The target was a DUF1844 domain-containing protein from Actinomycetes.

Target sequence: MAQEPHSTSATRDLMRLSAVEILGAHATDLMTAAAVKLGLFENTEEEQDLAEARILIEALAGLINAAAPQLGHHHAAPLRDGLSTLQKAFREAQEIPDPPGEGPGEGQSRRR

Starting nanobody, numbered sequentially along the chain: EVQLVESGGGLVQAGGSLRLSCVASGITSLSPFFAWYRQPPGNERDWVATILSKKTYYADSVKGRFTVSRDNAKNTLYLQMNSLEPEDTATYYCWDFGREIWGQGTLVTVSS

Here is the predicted structure of the unmutated complex.
Amino acid sequence: MAQEPHSTSATRDLMRLSAVEILGAHATDLMTAAAVKLGLFENTEEEQDLAEARILIEALAGLINAAAPQLGHHHAAPLRDGLSTLQKAFREAQEIPDPPGEGPGEGQSRRR
Amino acid sequence: EVQLVESGGGLVQAGGSLRLSCVASGITSLSPFFAWYRQPPGNERDWVATILSKKTYYADSVKGRFTVSRDNAKNTLYLQMNSLEPEDTATYYCWDFGREIWGQGTLVTVSS
Repeated sequence: MAQEPHSTSATRDLMRLSAVEILGAHATDLMTAAAVKLGLFENTEEEQDLAEARILIEALAGLINAAAPQLGHHHAAPLRDGLSTLQKAFREAQEIPDPPGEGPGEGQSRRR
Repeated sequence: EVQLVESGGGLVQAGGSLRLSCVASGITSLSPFFAWYRQPPGNERDWVATILSKKTYYADSVKGRFTVSRDNAKNTLYLQMNSLEPEDTATYYCWDFGREIWGQGTLVTVSS
């Protein structure tokens, strides 16, 4: 039986997941998307788009910063490590790197 | 079902070398984003090294001694560990950022 009213099925899937699982899945999607836009997959090297990568890395940083207290150290630490790696890769891809502290996601760790 | 399986651990004398392998089974590895972590006895998991496609990044404590690499044809991630110290004793895990899965770990014991 392959029927799928998208809204109903999506709602049931979300009802079975914890917030931690949902946030983790979205964070990893953003990490993967950012790596794609950095042209870091073999089949994406010619499609590097730093403007798009910046947007995704910025969004990822915001998600991690907001969610980290709720995720706990065990889940948040690998996400922060992945973010840090993407930020380094972004800086390495720039012809003229952003000044320290001015790269994507670097300002979101600042306290307001 | 996707699984990561680490191997290559064992007992080695200080100053020695080991090569760890992490084989991804059940799929082709679509994510370029992998890391090695280690968990010393009685401690939390610590980040060791990350590979993002062709780019590699290392914790300060292992920089210059450890080298991460990958063989895409074999879906295998490697960690070459040289100049091992007793402080490197830990269970070593590989981590796939794109799927949020850990391997089962392989124990490395460095004797003095």

Every structure and effect described here was computed by prediction, and none was measured.

In the first round, what F33Y did, basically, was reduce predicted binding. The nanobody's Phe33, in CDR1, had nestled against target Met31, Gly82, Thr85 and Leu86. Tyrosine kept Met31 and hydrogen-bonded to the Gly82 backbone but lost Thr85 and Leu86. Accommodating a hydroxyl in this largely nonpolar spot probably cost more than the bond returned.

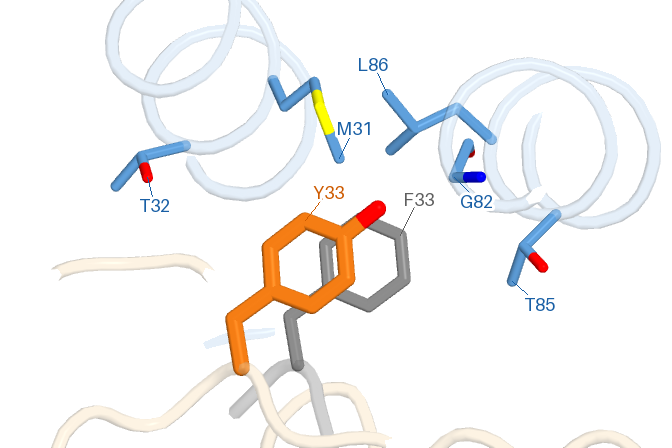
F33Y near target Met31, Gly82, Thr85 and Leu86, with the old side chain gray, the new one orange and target residues blue. Only one of the repeated predictions is pictured each time, with dashes for its possible hydrogen bonds; the text goes by what most predictions agree on, which may be fewer bonds.

The L30I and F97I variant lost predicted affinity relative to the starting design, which remained the current lead. Position 30 in CDR1 had no stable contact with either side chain. In CDR3, Phe97 had rested on target Met31 and Gly82, whereas isoleucine only grazed Thr28 and Met31. That looser fit was the likelier cause, though neither mutation was tested alone.

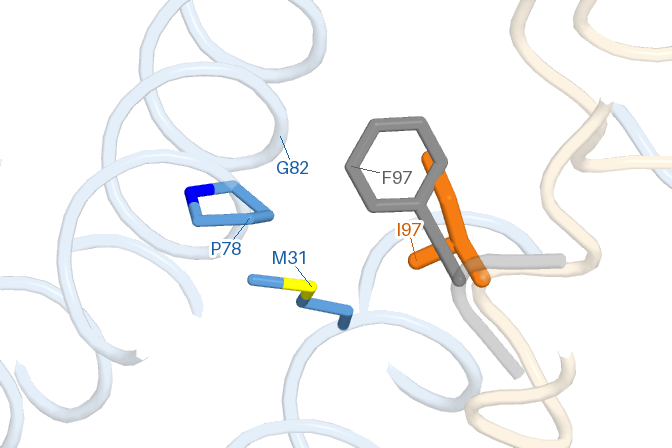
F97I beside target Met31, Pro78 and Gly82.

Introducing S53D and F97L lowered the modelled affinity. Ser53, in CDR2, had hydrogen-bonded to the backbone of target Leu40. Aspartate moved to Phe41 and the Glu42 backbone, bringing its negative charge near that of Glu42. Leu97 touched Met31 and Pro78 but not Gly82, which the nanobody's Phe33 also lost. Either charge repulsion or altered packing could have been responsible.

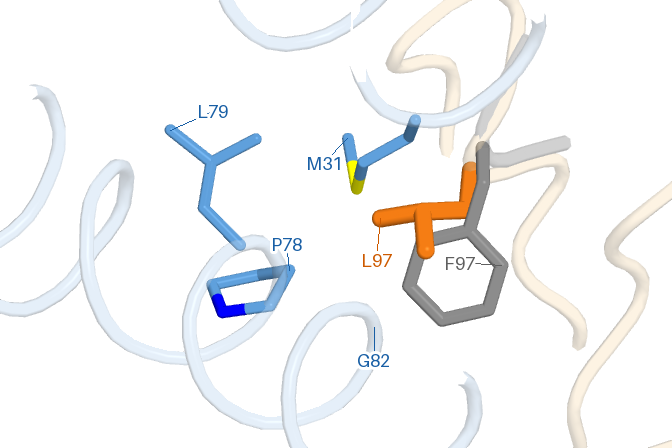
F97L beside target Met31, Pro78 and Gly82.

Against the current lead, P32M with F33N likely lost on binding. In CDR1, methionine met target Phe41 just as proline had. Asn33 formed a hydrogen bond to target Thr32 but gave up all the ring's packing, suggesting that a small polar side chain was a poor exchange for nonpolar bulk.

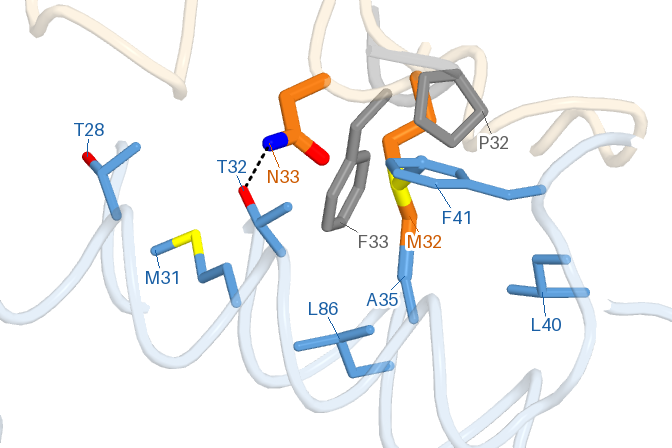
P32M and F33N near target Met31, Thr32, Phe41 and Leu86.

Pairing F33N with T50N sharply reduced predicted binding. The mutations removed the Phe33 ring and replaced Thr50, a CDR2 residue that had leaned on target Thr85. The nanobody could no longer be placed reliably, so its new contacts were unknown. Disturbing both supports around Thr85 may have been too much.

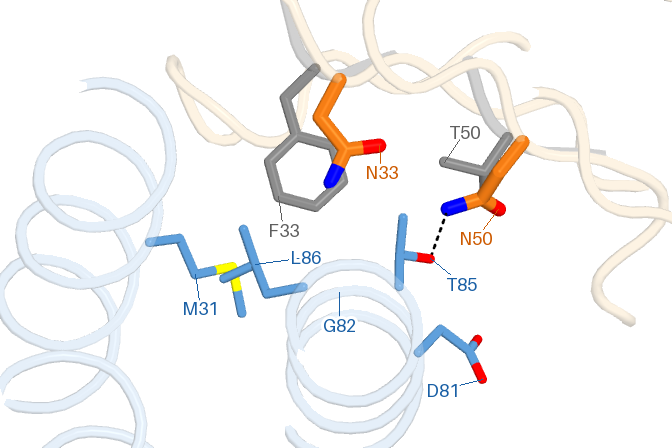
F33N and T50N near target Met31, Asp81, Gly82, Thr85 and Leu86.

The F33W variant gained predicted affinity and became the current lead. Tryptophan retained target Met31, Gly82, Thr85 and Leu86 while extending to Ala35 and Phe41. The nanobody's Leu52 also reached Phe41, although Thr50 eased off Thr85. The larger ring apparently filled hydrophobic space between the target's helices and neighbouring loop that phenylalanine had left open.

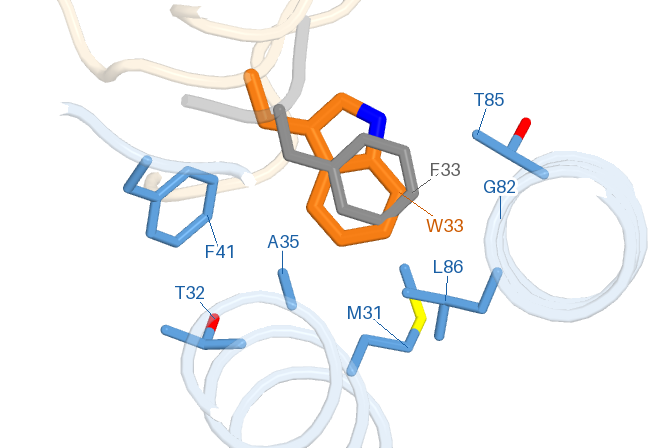
F33W among target Met31, Ala35, Phe41, Gly82, Thr85 and Leu86.

Introducing W95E greatly lowered the expected affinity. Trp95, in CDR3, had lain against target Pro78, a favorable pairing of an aromatic face with a proline ring. With glutamate there, the prediction settled on no trustworthy binding position. A charged group presumably made a poor cover for this nonpolar surface.

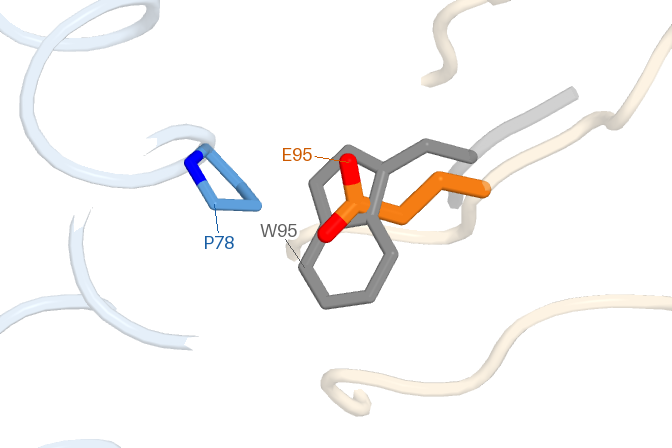
W95E beside target Pro78.

P32I with K55P likely lost to the current lead on binding. Ile32 preserved the contact with target Phe41. In CDR2, however, Lys55 had stretched along target Leu40 and formed a salt bridge with Glu92, and proline merely brushed Leu40. The nanobody's Tyr57 also lost its hydrogen bond to Glu92, and Trp33 lost Phe41. The weakened hold on Glu92 was a plausible cause.

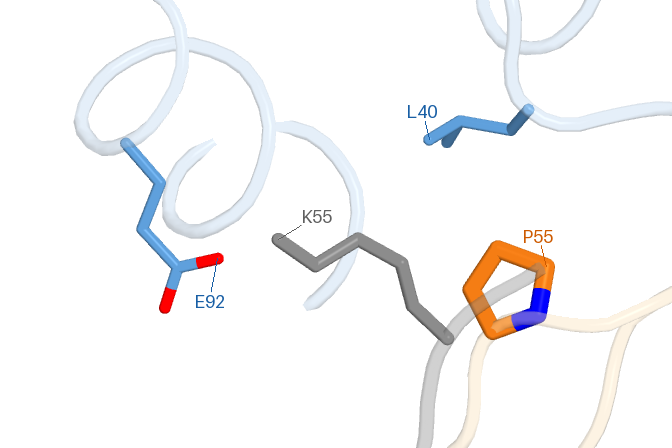
K55P near target Leu40 and Glu92.

What P32W did was leave predicted binding about where it was, and it was not kept. Tryptophan touched target Phe41 as proline had, while the adjacent Trp33 lost Ala35 and Phe41. The extra bulk seemed to rearrange the contacts without adding anything useful.

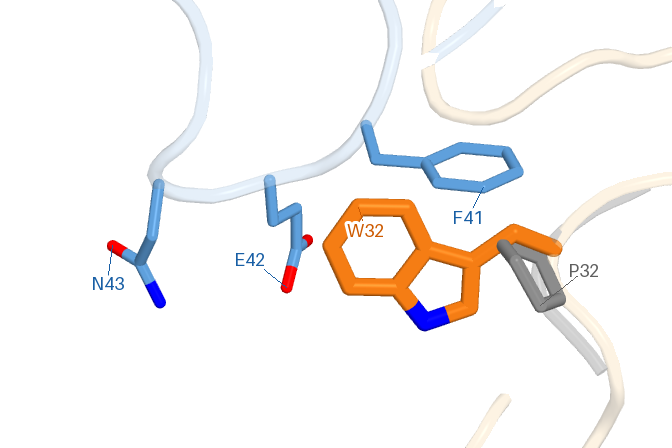
P32W beside target Phe41, Glu42 and Asn43.

The W33Y and W95V variant lost a great deal of predicted affinity. Tyr33 retained only target Met31 and Leu86, and Val95 fell away from Pro78. The framework's Tyr37 also lost its packing against target Asp81. Shrinking both tryptophans probably hollowed out the interface, though their shares of the loss could not be separated.

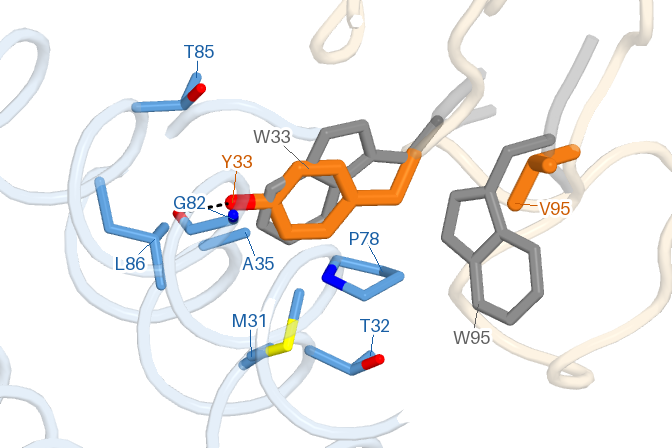
W33Y and W95V near target Met31, Ala35, Pro78, Thr85 and Leu86.

Introducing E100R raised the modelled affinity, and this design became the current lead. Glu100, in CDR3, had touched and hydrogen-bonded to target Thr28. Arginine instead lay along Gly24 and Ala25, small residues that leave room on the helix surface. Removing a negative charge near target Glu21 may also have helped, although no salt bridge appeared.

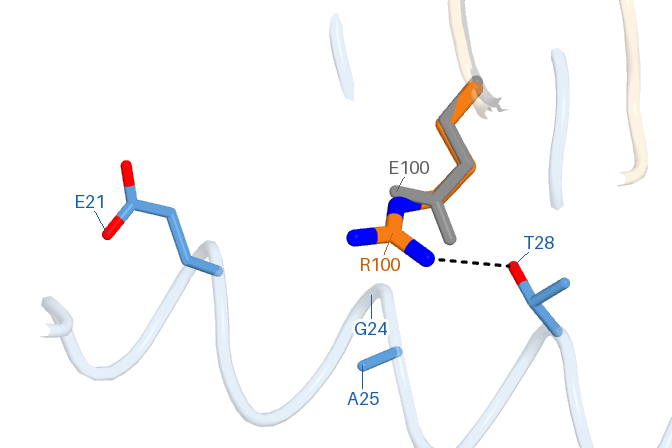
E100R near target Glu21, Gly24, Ala25 and Thr28.

Against the current lead, S53E with G98N likely tied on binding, and the pair was not carried forward. Glu53 kept serine's contacts with target Phe41 and the Glu42 backbone and added packing against Glu42. In CDR3, Asn98 hydrogen-bonded to target Thr32, where glycine had only skimmed Thr28. The nanobody's Lys54 also engaged Leu40 and Phe41, while Trp33 lost Phe41. New contacts thus brought no clear net benefit.

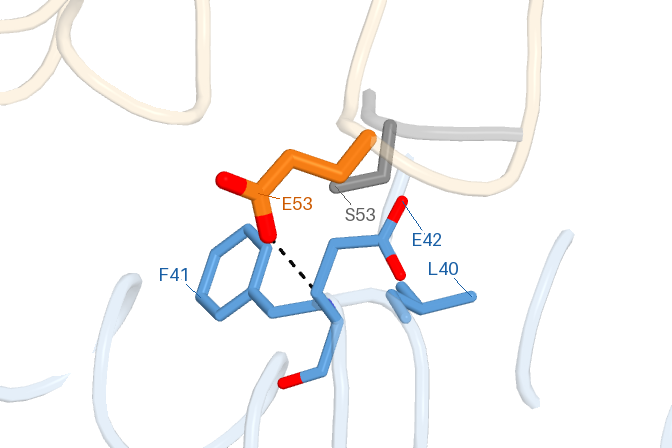
S53E beside target Leu40, Phe41 and Glu42.

T50Y cut predicted binding severely. Thr50 had by now been making only light contact with target Thr85. Tyrosine pressed against Asp81 and Thr85 and hydrogen-bonded to the Gly82 backbone, but the nanobody's Trp33 lost Ala35, Phe41 and Thr85. The new ring probably crowded the tryptophan out of its best position, a reminder to check a mutation's neighbours as well as its own contacts.

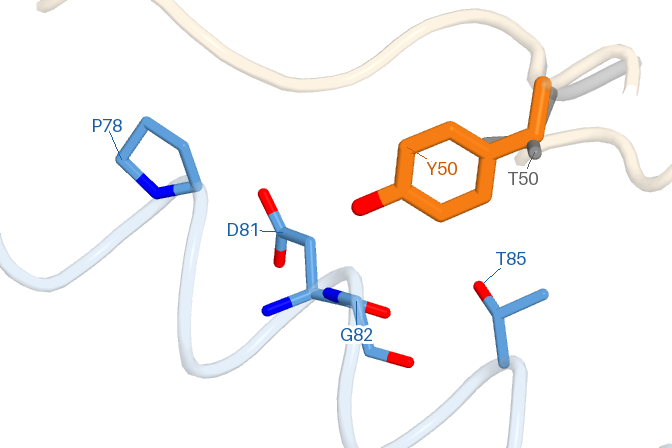
T50Y near target Pro78, Asp81, Gly82 and Thr85.

The R100N variant lost predicted affinity. Where arginine had covered target Gly24 and Ala25, asparagine made only glancing contact with Gly24 and Thr28, and the nanobody's Trp33 slipped off Phe41. This short polar side chain seemed unable to settle against the helix.

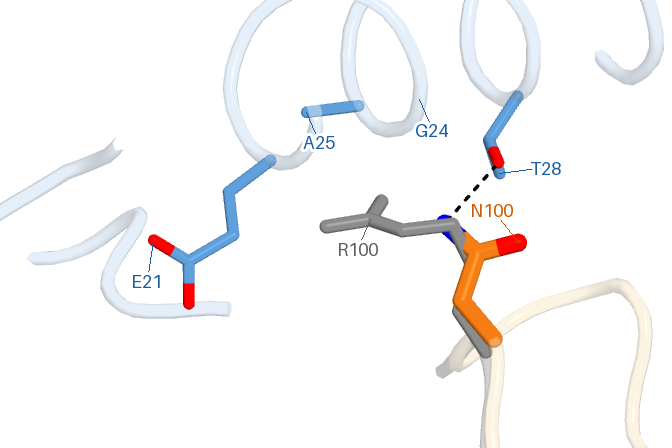
R100N near target Glu21, Gly24, Ala25 and Thr28.

Introducing Y57K lowered the expected affinity by a wide margin. Tyr57, in CDR2, had spanned target Thr85, Lys88 and Glu92 and hydrogen-bonded to Glu92. Lysine kept Lys88 but turned toward Ser84, forming no salt bridge with Glu92. A flexible, positive chain beside the target's own lysine was evidently a poor substitute for a flat ring tipped with a hydroxyl.

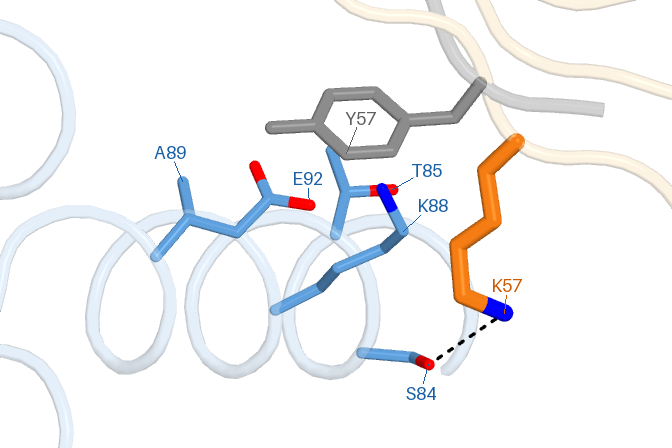
Y57K near target Ser84, Thr85, Lys88 and Glu92.

F97N with G98I likely beat the current lead on binding, and both mutations were carried forward. Phe97 had been in contact with target Met31, Pro78 and Gly82, whereas asparagine sat only lightly near Thr28, Met31 and Pro78. Ile98 added firm contact with Thr32, which glycine had not reached. That packing may have outweighed the lost ring, or the pair may have reshaped CDR3, but neither mutation could be credited alone.

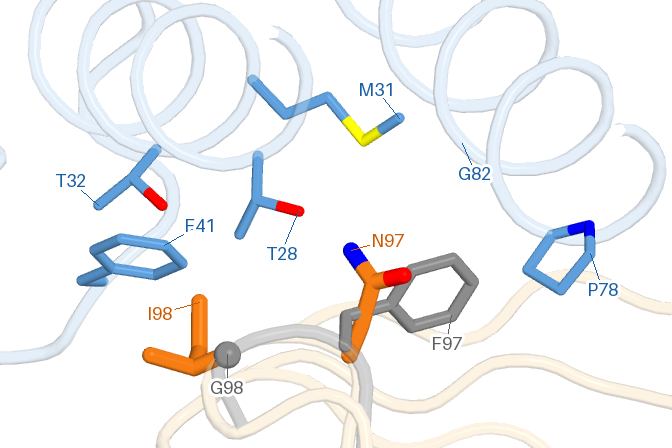
F97N and G98I near target Thr28, Met31, Thr32, Pro78 and Gly82.

What R100G did was reduce predicted binding. In the current lead, Arg100 rested on target Gly24 and Thr28, and glycine made no lasting contact. The nanobody's Trp33 also lost Phe41, and Tyr57 lost packing against Glu92. Removing the side chain probably gave up an anchor and may have loosened the loop.

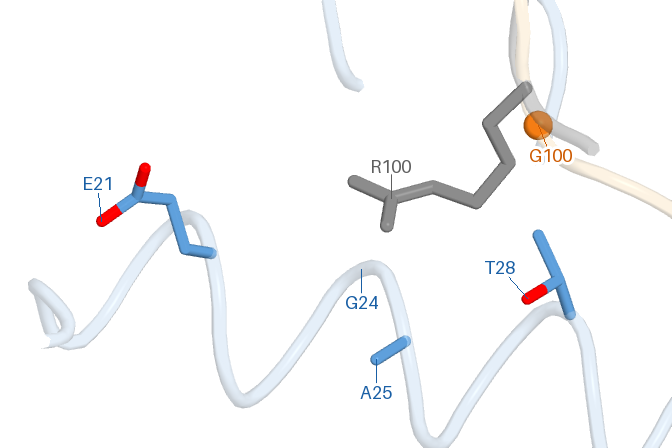
R100G near target Glu21, Gly24, Ala25 and Thr28.

The R100T variant roughly kept its predicted affinity, and arginine stayed in the current lead. Threonine let go of target Gly24 but still sat against Thr28. Taken with the asparagine and glycine results, this suggested that position 100 needed real contact with the helix more than a positive charge.

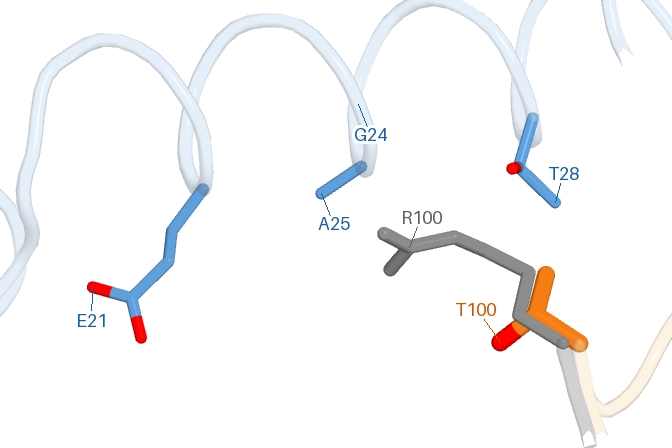
R100T near target Glu21, Gly24, Ala25 and Thr28.

Introducing W95I lowered the modelled affinity. Isoleucine still touched target Pro78, so the contacts alone did not explain the loss. A branched side chain may have covered the proline less fully than tryptophan's broad face, or supported CDR3 less well.

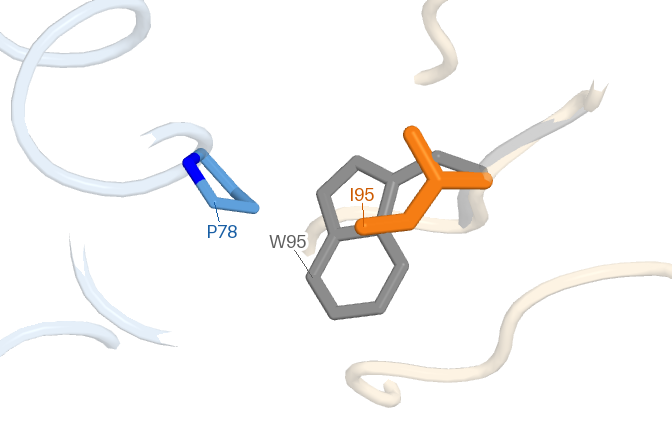
W95I beside target Pro78.

The best design overall carried F33W, F97N, G98I and E100R. It was predicted to bind far better than the starting nanobody, with a confidently modelled interface.

Final sequence: EVQLVESGGGLVQAGGSLRLSCVASGITSLSPWFAWYRQPPGNERDWVATILSKKTYYADSVKGRFTVSRDNAKNTLYLQMNSLEPEDTATYYCWDNIRRIWGQGTLVTVSS

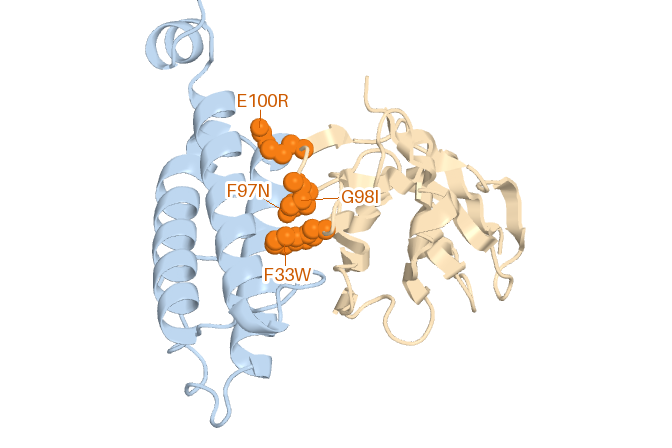
The final complex, with the target pale blue, the nanobody pale orange and the side chains that differ from the start shown as orange spheres.

For this target, the predictions favored an interface built on aromatic side chains. Tryptophan was best at nanobody position 33, filling the space lined by target Met31, Ala35, Phe41, Gly82, Thr85 and Leu86. Trp95 was preferred over target Pro78, and Tyr57 along target Thr85, Lys88 and Glu92. Around them, the best design retained Lys55 for its salt bridge to target Glu92, Leu52 against the target's Leu40 and Phe41, and framework Tyr37 and Trp47 against target Asp81.

In CDR3, the predictions favored Asn97 and Ile98 as a pair, with the isoleucine on target Thr32. At position 100 they favored a side chain that lay against the target helix around Gly24 and Thr28, with arginine and threonine serving about equally.

They argued against smaller or more polar residues at nanobody positions 33 and 95, a bulky ring at 50, lysine at 57, and glutamate, asparagine or glycine at 100. Extra bulk at 32 offered nothing, and new hydrogen bonds did not make up for disturbing the aromatic packing at position 33.